A nanobody against a Methanobrevibacter PIN domain protein

The target, a PIN domain protein from Methanobrevibacter: MMNKIFIDTSFIIPIFKKNDKSRLIIEKNKDILFENECYISNGVLNEVITVVMMKTKNIKLTEKAYYFLNDNFNIINEFEIEKYNDRVFTLFKKYNEKNYKASFIDCSSIIIVNNLDLDYVVSLDKFFNKFKEIELLKLE

The starting binder, a nanobody of 116 residues: EVQLVESGGGLVQPGRSLTLSCAASGFTVSRYKNGWYRQAPGKQRELVAAIMEIFIKYADSVKGRFTISRDNAKNSIYLQMNSLRPEDTALYYCAALQKKHNIEYWGQGTQVTVSS

This is the structural model for those sequences.
């Protein structure tokens, strides 16, 4: 049975930035993408497209990133989650009051993973280790 | 019209090399997970190599001997097969897959026979 995994922006962007230092880590862990049900949110899609275009200034490469995500990933419509914005902001407020410096998109991902009972988060951002309610997939 | 057309198969002696080619038409090959699969007589079809964007996966039995590649400008997928062995004898298929949309495009296959 394949796992249902949520893929964070940090695991995707290096695929489309040729000289990215994280490319070797992504390559070592490529079987994750072949062997599992991969999910992203609209927020992740937006961030990836924005960052790839900003960093590469290459519309053709950005187009490749868009089709890679749109065609090969399950794209969650997070706005169908009941009280989504309020739930995300509540978590965002909680962690920033504790000086964890959580981004809104990281909190969004946690709400999505919990609401849909996804098995793992795949991310290069160790921020996700702070959440006992989710399991960060160990990378090699 | 969607097509995948394999070529480059043949009869070769053990230890020799072959290059298989797969020309895709009717769709953009790089938007799919591409692969080479093989089926020997009396056996199930098995994955040989797959490519998705920059990521490449090989069956253990071919690691170090076979290399998959893709030429996006020619809309084509290749399998370089080095150090061929009799157990590599099979019908080799090119495939383009999109799991999200349950799409499977398959070629007709090209025969590779490794025999002294």
């Amino acid at each position: 049975m394949m796992n249902k995994i949520f893929i964070d922006t940090s695991f995707i962007i290096p695929i489309f930035k040729k000289n990215d230092k994280s490319r070797l880590i992504i390559e070592k862990n490529k079987d994750i993408l072949f062997e599992n049900e991969c999910y992203i949110s609209n927020g992740v899609l937006n961030e990836v497209i924005t960052v790839v275009m900003m960093k590469t200034k290459n519309i053709k490469l950005t187009e490749k990133a868009y089709y890679f995500l749109n065609d090969n990933f399950n794209i969650i419509n997070e706005f169908e989650i009941e009280k989504y914005n309020d739930r995300v902001f509540t978590l965002f407020k909680k962690y920033n009051e504790k000086n964890y410096k959580a981004s809104f998109i990281d909190c969004s991902s946690i709400i999505i993973v919990n609401n849909l009972d996804l098995d793992y988060v795949v991310s290069l951002d160790k921020f996700f280790n702070k959440f006992k309610e989710i399991e960060l997939l160990k990378l090699e | 019209e969607v097509q995948l057309v394999e070529s480059g198969g043949g009869l070769v002696q053990p230890g020799r090399s072959l290059t298989l080619s797969c020309a895709a038409s009717g769709f953009t090959v790089s938007r799919y997970k591409n692969g080479w699969y093989r089926q020997a007589p009396g056996k199930q079809r098995e994955l040989v190599a797959a490519i998705m964007e920059i990521f490449i996966k090989y069956a253990d039995s071919v690691k170090g001997r076979f290399t998959i590649s893709r030429d996006n400008a020619k809309n084509s997928i290749y399998l370089q097969m080095n150090s061929l062995r009799p157990e590599d004898t099979a019908l080799y298929y090119c495939a383009a897959l999109q799991k999200k949309h349950n799409i499977e495009y398959w070629g007709q296959g090209t025969q590779v026979t490794v025999s002294s």

The site is mostly helical. The binder's CDR2 loop covers a hydrophobic patch that includes target Ile15, Phe16, Leu33, Phe34 and Phe68, bordered by the charged Lys30 and Glu35. CDR1 reaches target Phe34, Tyr67 and Asp71, while CDR3 meets target Asn70 and Asp71. Residues are numbered sequentially along each chain, without an antibody numbering scheme.

All structures and effects on binding here are computed rather than measured, and reflect how a prediction model judges the interface. Each mutant is made from, and compared with, the best design so far, called the parent.

1. The swap is isoleucine 51 to valine, in CDR2, where Ile51 only grazes target Phe34. The predicted verdict is neutral for binding. Val51 has no consistent contact with the target, so the missing methyl group probably contributes little. The parent keeps Ile51.

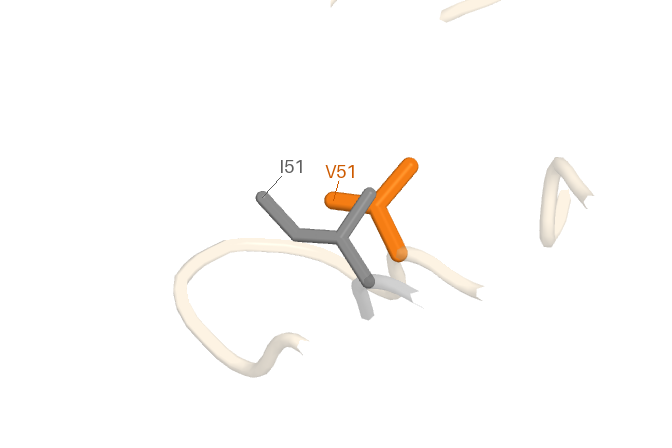
Isoleucine 51 to valine, with the old side chain gray and the new one orange; target residues, blue in the close-ups, are too distant to be drawn here. In every panel, a dashed line is a polar contact in that particular model; some don't hold up in repeat predictions, and the text doesn't count them.

2. This mutant changes lysine 99 to arginine in CDR3, where Lys99 brushes target Glu37. With the swap, the binder is predicted to grip the target about the same. Arg99 rests against target Met2, but either long, positive side chain seems to serve here. Lys99 stays.

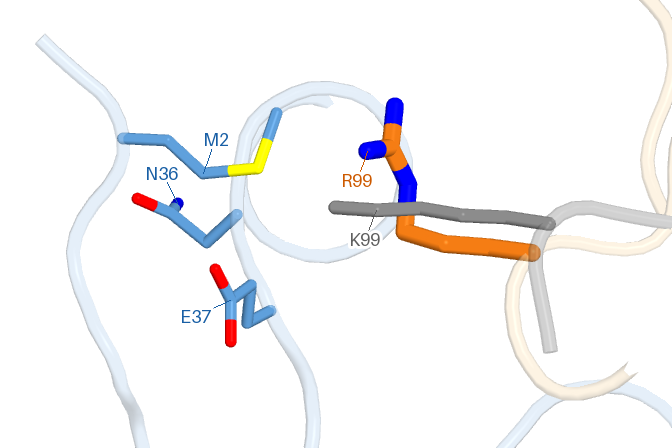
Lysine 99 to arginine, with target Met2, Asn36 and Glu37.

3. In CDR1, Arg31 lies against target Tyr67 and forms a salt bridge with target Asp71. Changing arginine 31 to tyrosine renders the binder less potent in predicted binding. The mutant cannot be placed reliably on the target, so its contacts are unknown. A neutral ring presumably cannot replace the charge pairing with Asp71, and the swap is dropped.

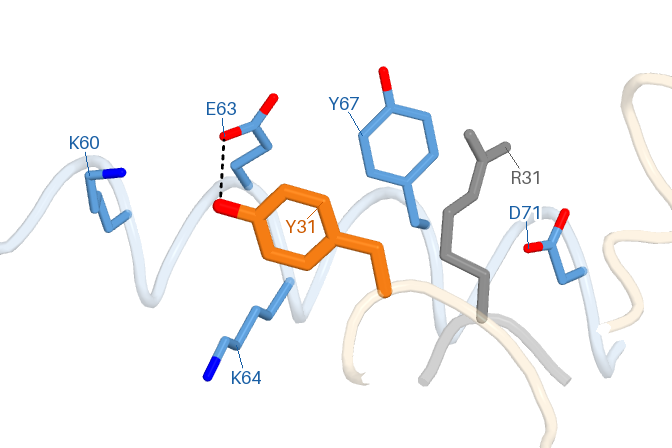
Arginine 31 to tyrosine, with target Lys60, Glu63, Lys64, Tyr67 and Asp71.

4. The swap is lysine 100 to proline, in CDR3. Lys100 touches target Asn70 and Asp71 and hydrogen bonds to the Asn70 backbone. Versus the parent, the mutant is predicted to bind better. Pro100 sits against target Asn72, Phe73 and Asn74, where a helix gives way to a strand, and binder His101 takes up a hydrogen bond to the Asn70 backbone. Proline restricts its own backbone and may hold the loop in a shape that suits both contacts. This mutant becomes the parent.

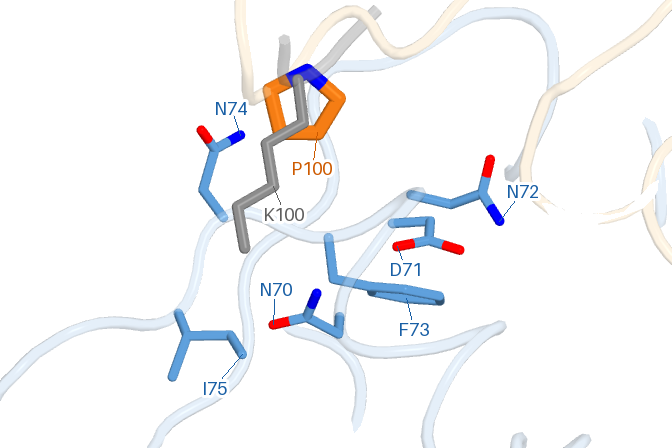
Lysine 100 to proline, with the target stretch from Asn70 to Ile75.

5. This mutant changes arginine 31 to isoleucine, at the CDR1 contact with target Tyr67 and Asp71. By the prediction, the binder may well bind far less avidly. No dependable bound arrangement emerges. Isoleucine offers a hydrophobic surface, but it is shorter and uncharged, making loss of the salt bridge a likely cause. The parent is unchanged.

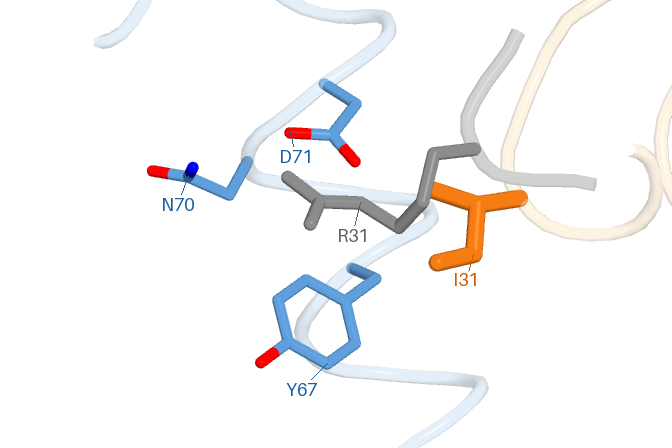
Arginine 31 to isoleucine, with target Tyr67, Asn70 and Asp71.

6. The swap is arginine 31 to lysine, which puts a different positive group where Arg31 meets target Tyr67 and Asp71. The computed verdict is strongly destabilizing for binding. The binder's placement is again uncertain. Charge alone appears insufficient: arginine's flat guanidinium group reaches farther than lysine's amine and may be better able to engage a carboxylate while resting against a ring. Arg31 stays.

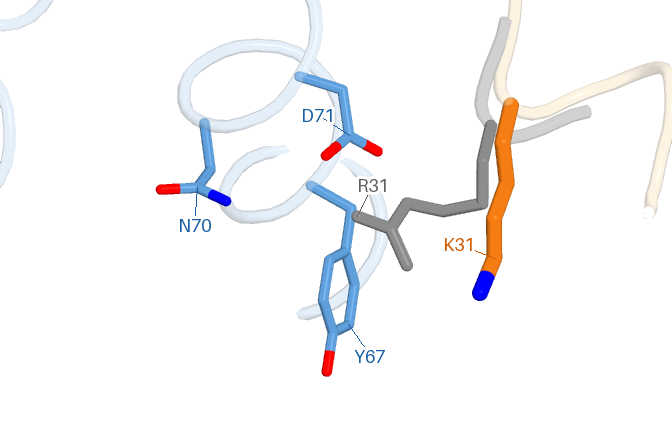
Arginine 31 to lysine, with target Tyr67, Asn70 and Asp71.

7. Changing arginine 31 to valine puts a small, branched side chain in place of the partner of target Tyr67 and Asp71. With this swap, the binder is expected to grip the target far worse. The model settles on no trustworthy complex. Like isoleucine, valine lacks both the reach and the charge that this position seems to need, and it is not kept.

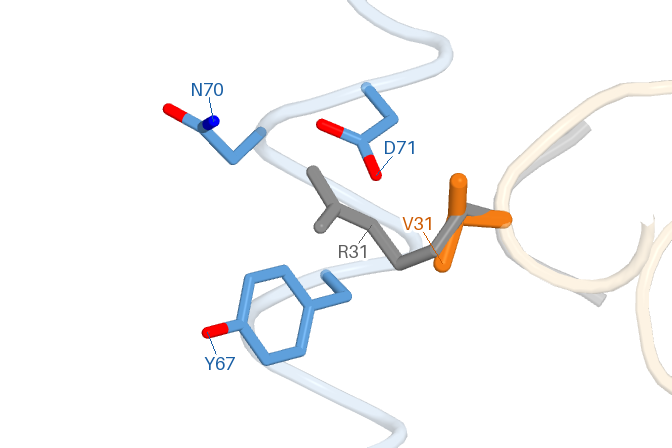
Arginine 31 to valine, with target Tyr67, Asn70 and Asp71.

8. In CDR2, Phe55 nestles among target Ile15, Ile26, Glu27, Lys30, Leu33 and Phe34. Changing phenylalanine 55 to histidine renders the binder less potent in modelled binding. His55 keeps Lys30 and Phe34 and hydrogen bonds to target Asp31, but gives up the rest. Binder Ile54 gains contact with target Phe16 and Lys30, including a backbone hydrogen bond to the latter. Meanwhile binder Met52 loses target Leu33, and binder Glu53 loses target Phe16 and Phe68. The new hydrogen bonds apparently do not repay the lost hydrophobic packing, and Phe55 stays.

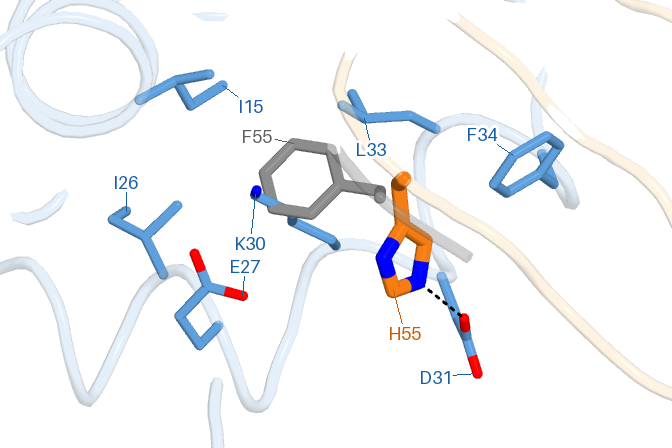
Phenylalanine 55 to histidine, with target Ile15, Ile26, Glu27, Lys30, Asp31, Leu33 and Phe34.

9. This mutant combines lysine 33 to glutamate in CDR1 with glutamate 53 to asparagine in CDR2. Binder Lys33 touches target Phe34, and binder Glu53 lies against target Phe16 and Phe68. Versus the parent, the mutant is predicted to bind far better. Glu33 still touches Phe34, while Asn53 keeps only Phe68. Binder Phe55 trades target Glu27 for Phe68, and binder Pro100 adds target Asp71. Removing a charge from an aromatic patch may make it easier to bury, and the charge reversal at binder position 33 may also matter, but neither swap is tested alone. Both are carried forward.

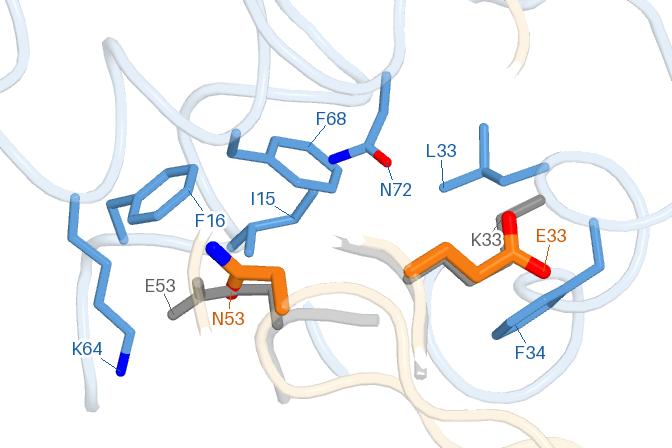
Lysine 33 to glutamate and glutamate 53 to asparagine, with target Ile15, Phe16, Leu33, Phe34, Lys64, Phe68 and Asn72.

10. The swap of arginine 31 to lysine is now made in the new parent, where Arg31 presses against target Tyr67 and Asp71 and retains its salt bridge. On the computed evidence, the binder may well bind far less avidly. Lys31 touches Asp71 but has neither the salt bridge nor the Tyr67 contact, and binder Pro100 loses Asp71. This supports the inference that arginine's length and shape matter along with its charge. The parent keeps Arg31.

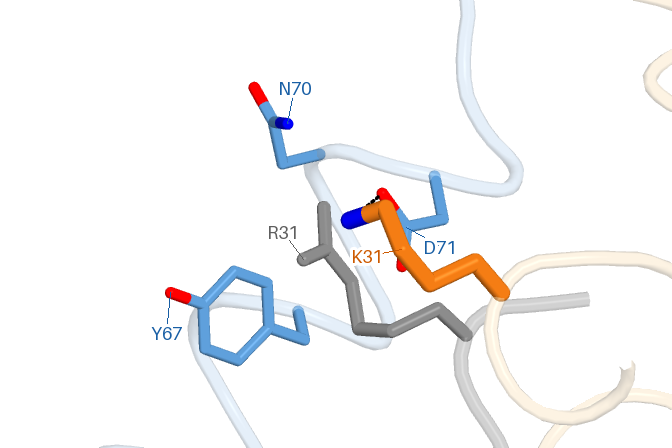
Arginine 31 to lysine, with target Tyr67, Asn70 and Asp71.

11. The swap is proline 100 to asparagine, in CDR3, where Pro100 lies along target Asp71 through Asn74. The predicted verdict is destabilizing for binding. Asn100 still touches target Asn72, Phe73 and Asn74 and hydrogen bonds to the target backbone at Asn70, Asp71 and Phe73. Binder Asn53 gains a hydrogen bond to the backbone of target Lys64, but binder His101 loses its bond to Asn70. The loop shape set by proline may be worth more than the added polar contacts. Pro100 stays.

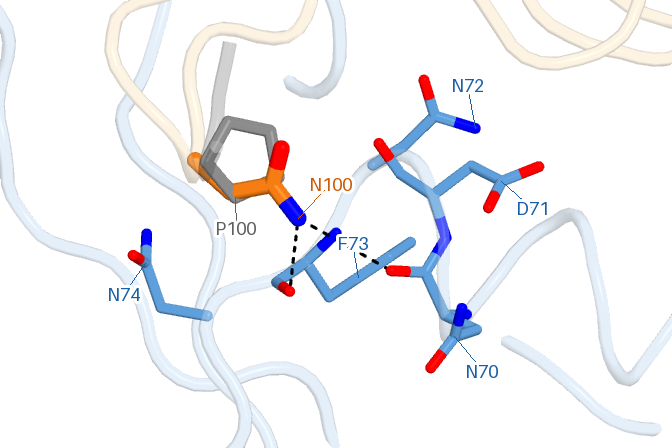
Proline 100 to asparagine, with the target stretch from Asn70 to Asn74.

12. This mutant changes proline 100 to histidine, at the same contact with target Asp71 through Asn74. With the swap, the binder is predicted to grip the target far worse. His100 touches all the same residues and hydrogen bonds to the Asp71 backbone, while binder His101 again loses its bond to target Asn70. That bond is absent with lysine, asparagine and histidine alike, which suggests that proline positions its neighbor. The contacts do not explain why histidine costs more than asparagine. The parent is unchanged.

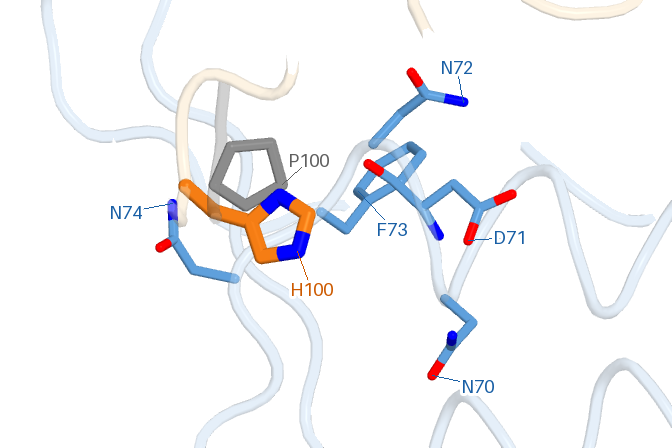
Proline 100 to histidine, with the target stretch from Asn70 to Asn74.

13. In CDR2, Phe55 now contacts target Ile15, Ile26, Lys30, Leu33, Phe34 and Phe68. Changing phenylalanine 55 to leucine renders the binder more potent in predicted binding. Leu55 lets go of Ile26 and Leu33 but keeps the others. Binder Ile54 reaches target Phe16, and binder Asn53 hydrogen bonds to the backbone of target Lys64. Each of those gains also appears in a mutant that fares worse, so neither is sufficient alone. Leucine probably lets the loop settle while preserving the hydrophobic character that histidine lacks. This mutant becomes the parent.

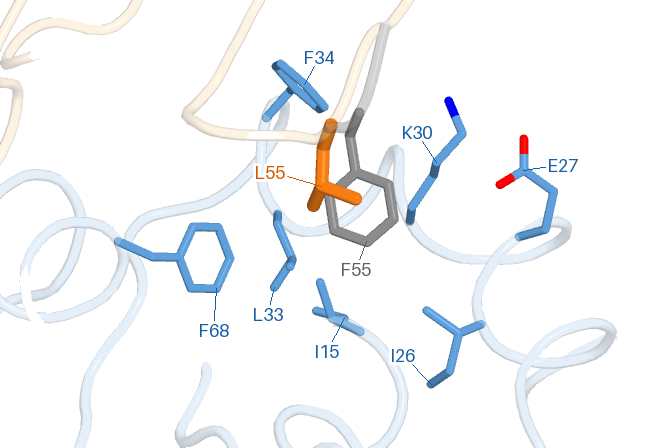
Phenylalanine 55 to leucine, with target Ile15, Ile26, Glu27, Lys30, Leu33, Phe34 and Phe68.

14. The swap is lysine 57 to phenylalanine, in CDR2. Lys57 runs along target Asp31, Phe34 and Glu35 and forms a salt bridge with Glu35. Versus the parent, the mutant is expected to bind about equally well. Phe57 keeps Asp31 and Phe34 and loses Glu35. Either this salt bridge contributes little or the ring's packing makes up for it. Lys57 stays.

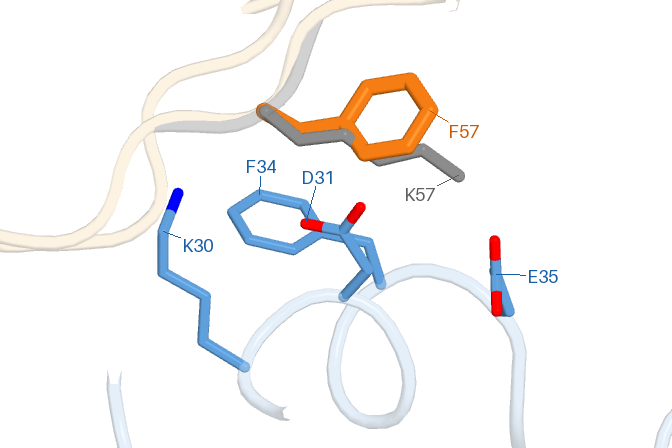
Lysine 57 to phenylalanine, with target Lys30, Asp31, Phe34 and Glu35.

15. This mutant pairs arginine 31 to isoleucine in CDR1 with alanine 50 to tryptophan in CDR2. Arg31 engages target Tyr67 and Asp71, and Ala50 touches target Phe34. With both swaps, the prediction is that the binder may well bind far less avidly. Neither new side chain can be located with confidence. Ile31 alone causes a large predicted loss in an earlier parent and could account for this one, so the effect of Trp50 is unknown. Neither swap is kept.

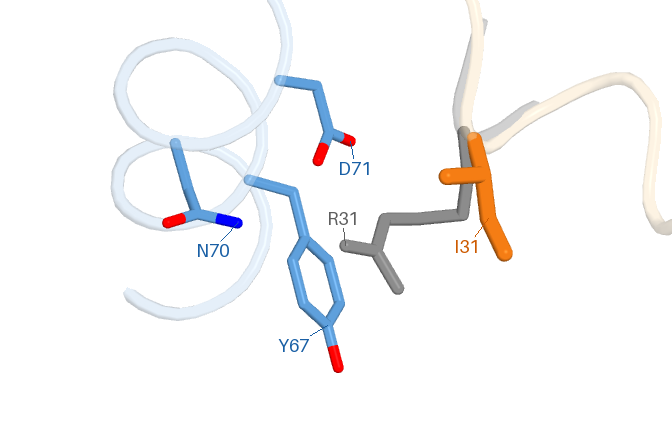
Arginine 31 to isoleucine, with the mutant laid onto the parent's pose beside target Tyr67, Asn70 and Asp71.

The best design overall is mutant 13, which carries Glu33, Asn53, Leu55 and Pro100. Its interface is modelled with confidence, and it is predicted to bind far better than the starting binder.

Its sequence: EVQLVESGGGLVQPGRSLTLSCAASGFTVSRYENGWYRQAPGKQRELVAAIMNILIKYADSVKGRFTISRDNAKNSIYLQMNSLRPEDTALYYCAALQKPHNIEYWGQGTQVTVSS

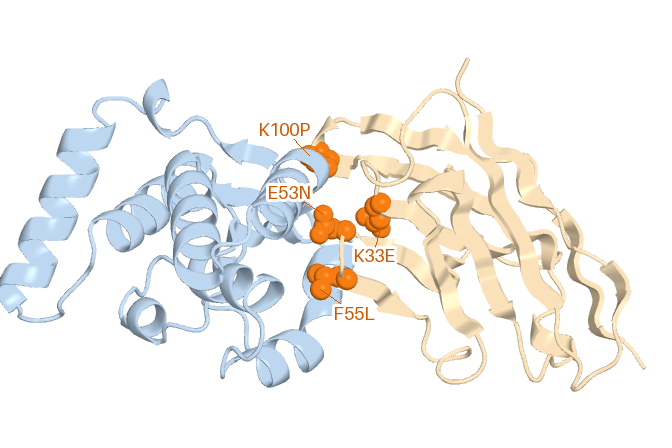
The whole final complex, with the target pale blue, the binder pale orange and the side chains that differ from the start as orange spheres.

Against this target, the predictions favor an interface carried by binder positions 31 and 100 together with CDR2. At position 31 they favor arginine, lying against target Tyr67 and paired with target Asp71. At position 100 they favor proline along target Asp71 through Asn74, probably for the shape it gives the loop. In CDR2 they favor leucine at position 55, which joins binder Ala50, Met52 and Ile54 over the target's hydrophobic patch, though those neighbors are never varied alone. Binder Glu33 and the neutral Asn53 are favored as a pair, while positions 51, 57 and 99 tolerate the swaps tried.

The predictions argue against replacing binder Arg31, even with lysine. They also disfavor histidine at position 55 and lysine, asparagine or histidine at position 100. Each of those residues at 55 and 100 hydrogen bonds to the target, yet a nonpolar side chain of suitable shape is predicted to bind better.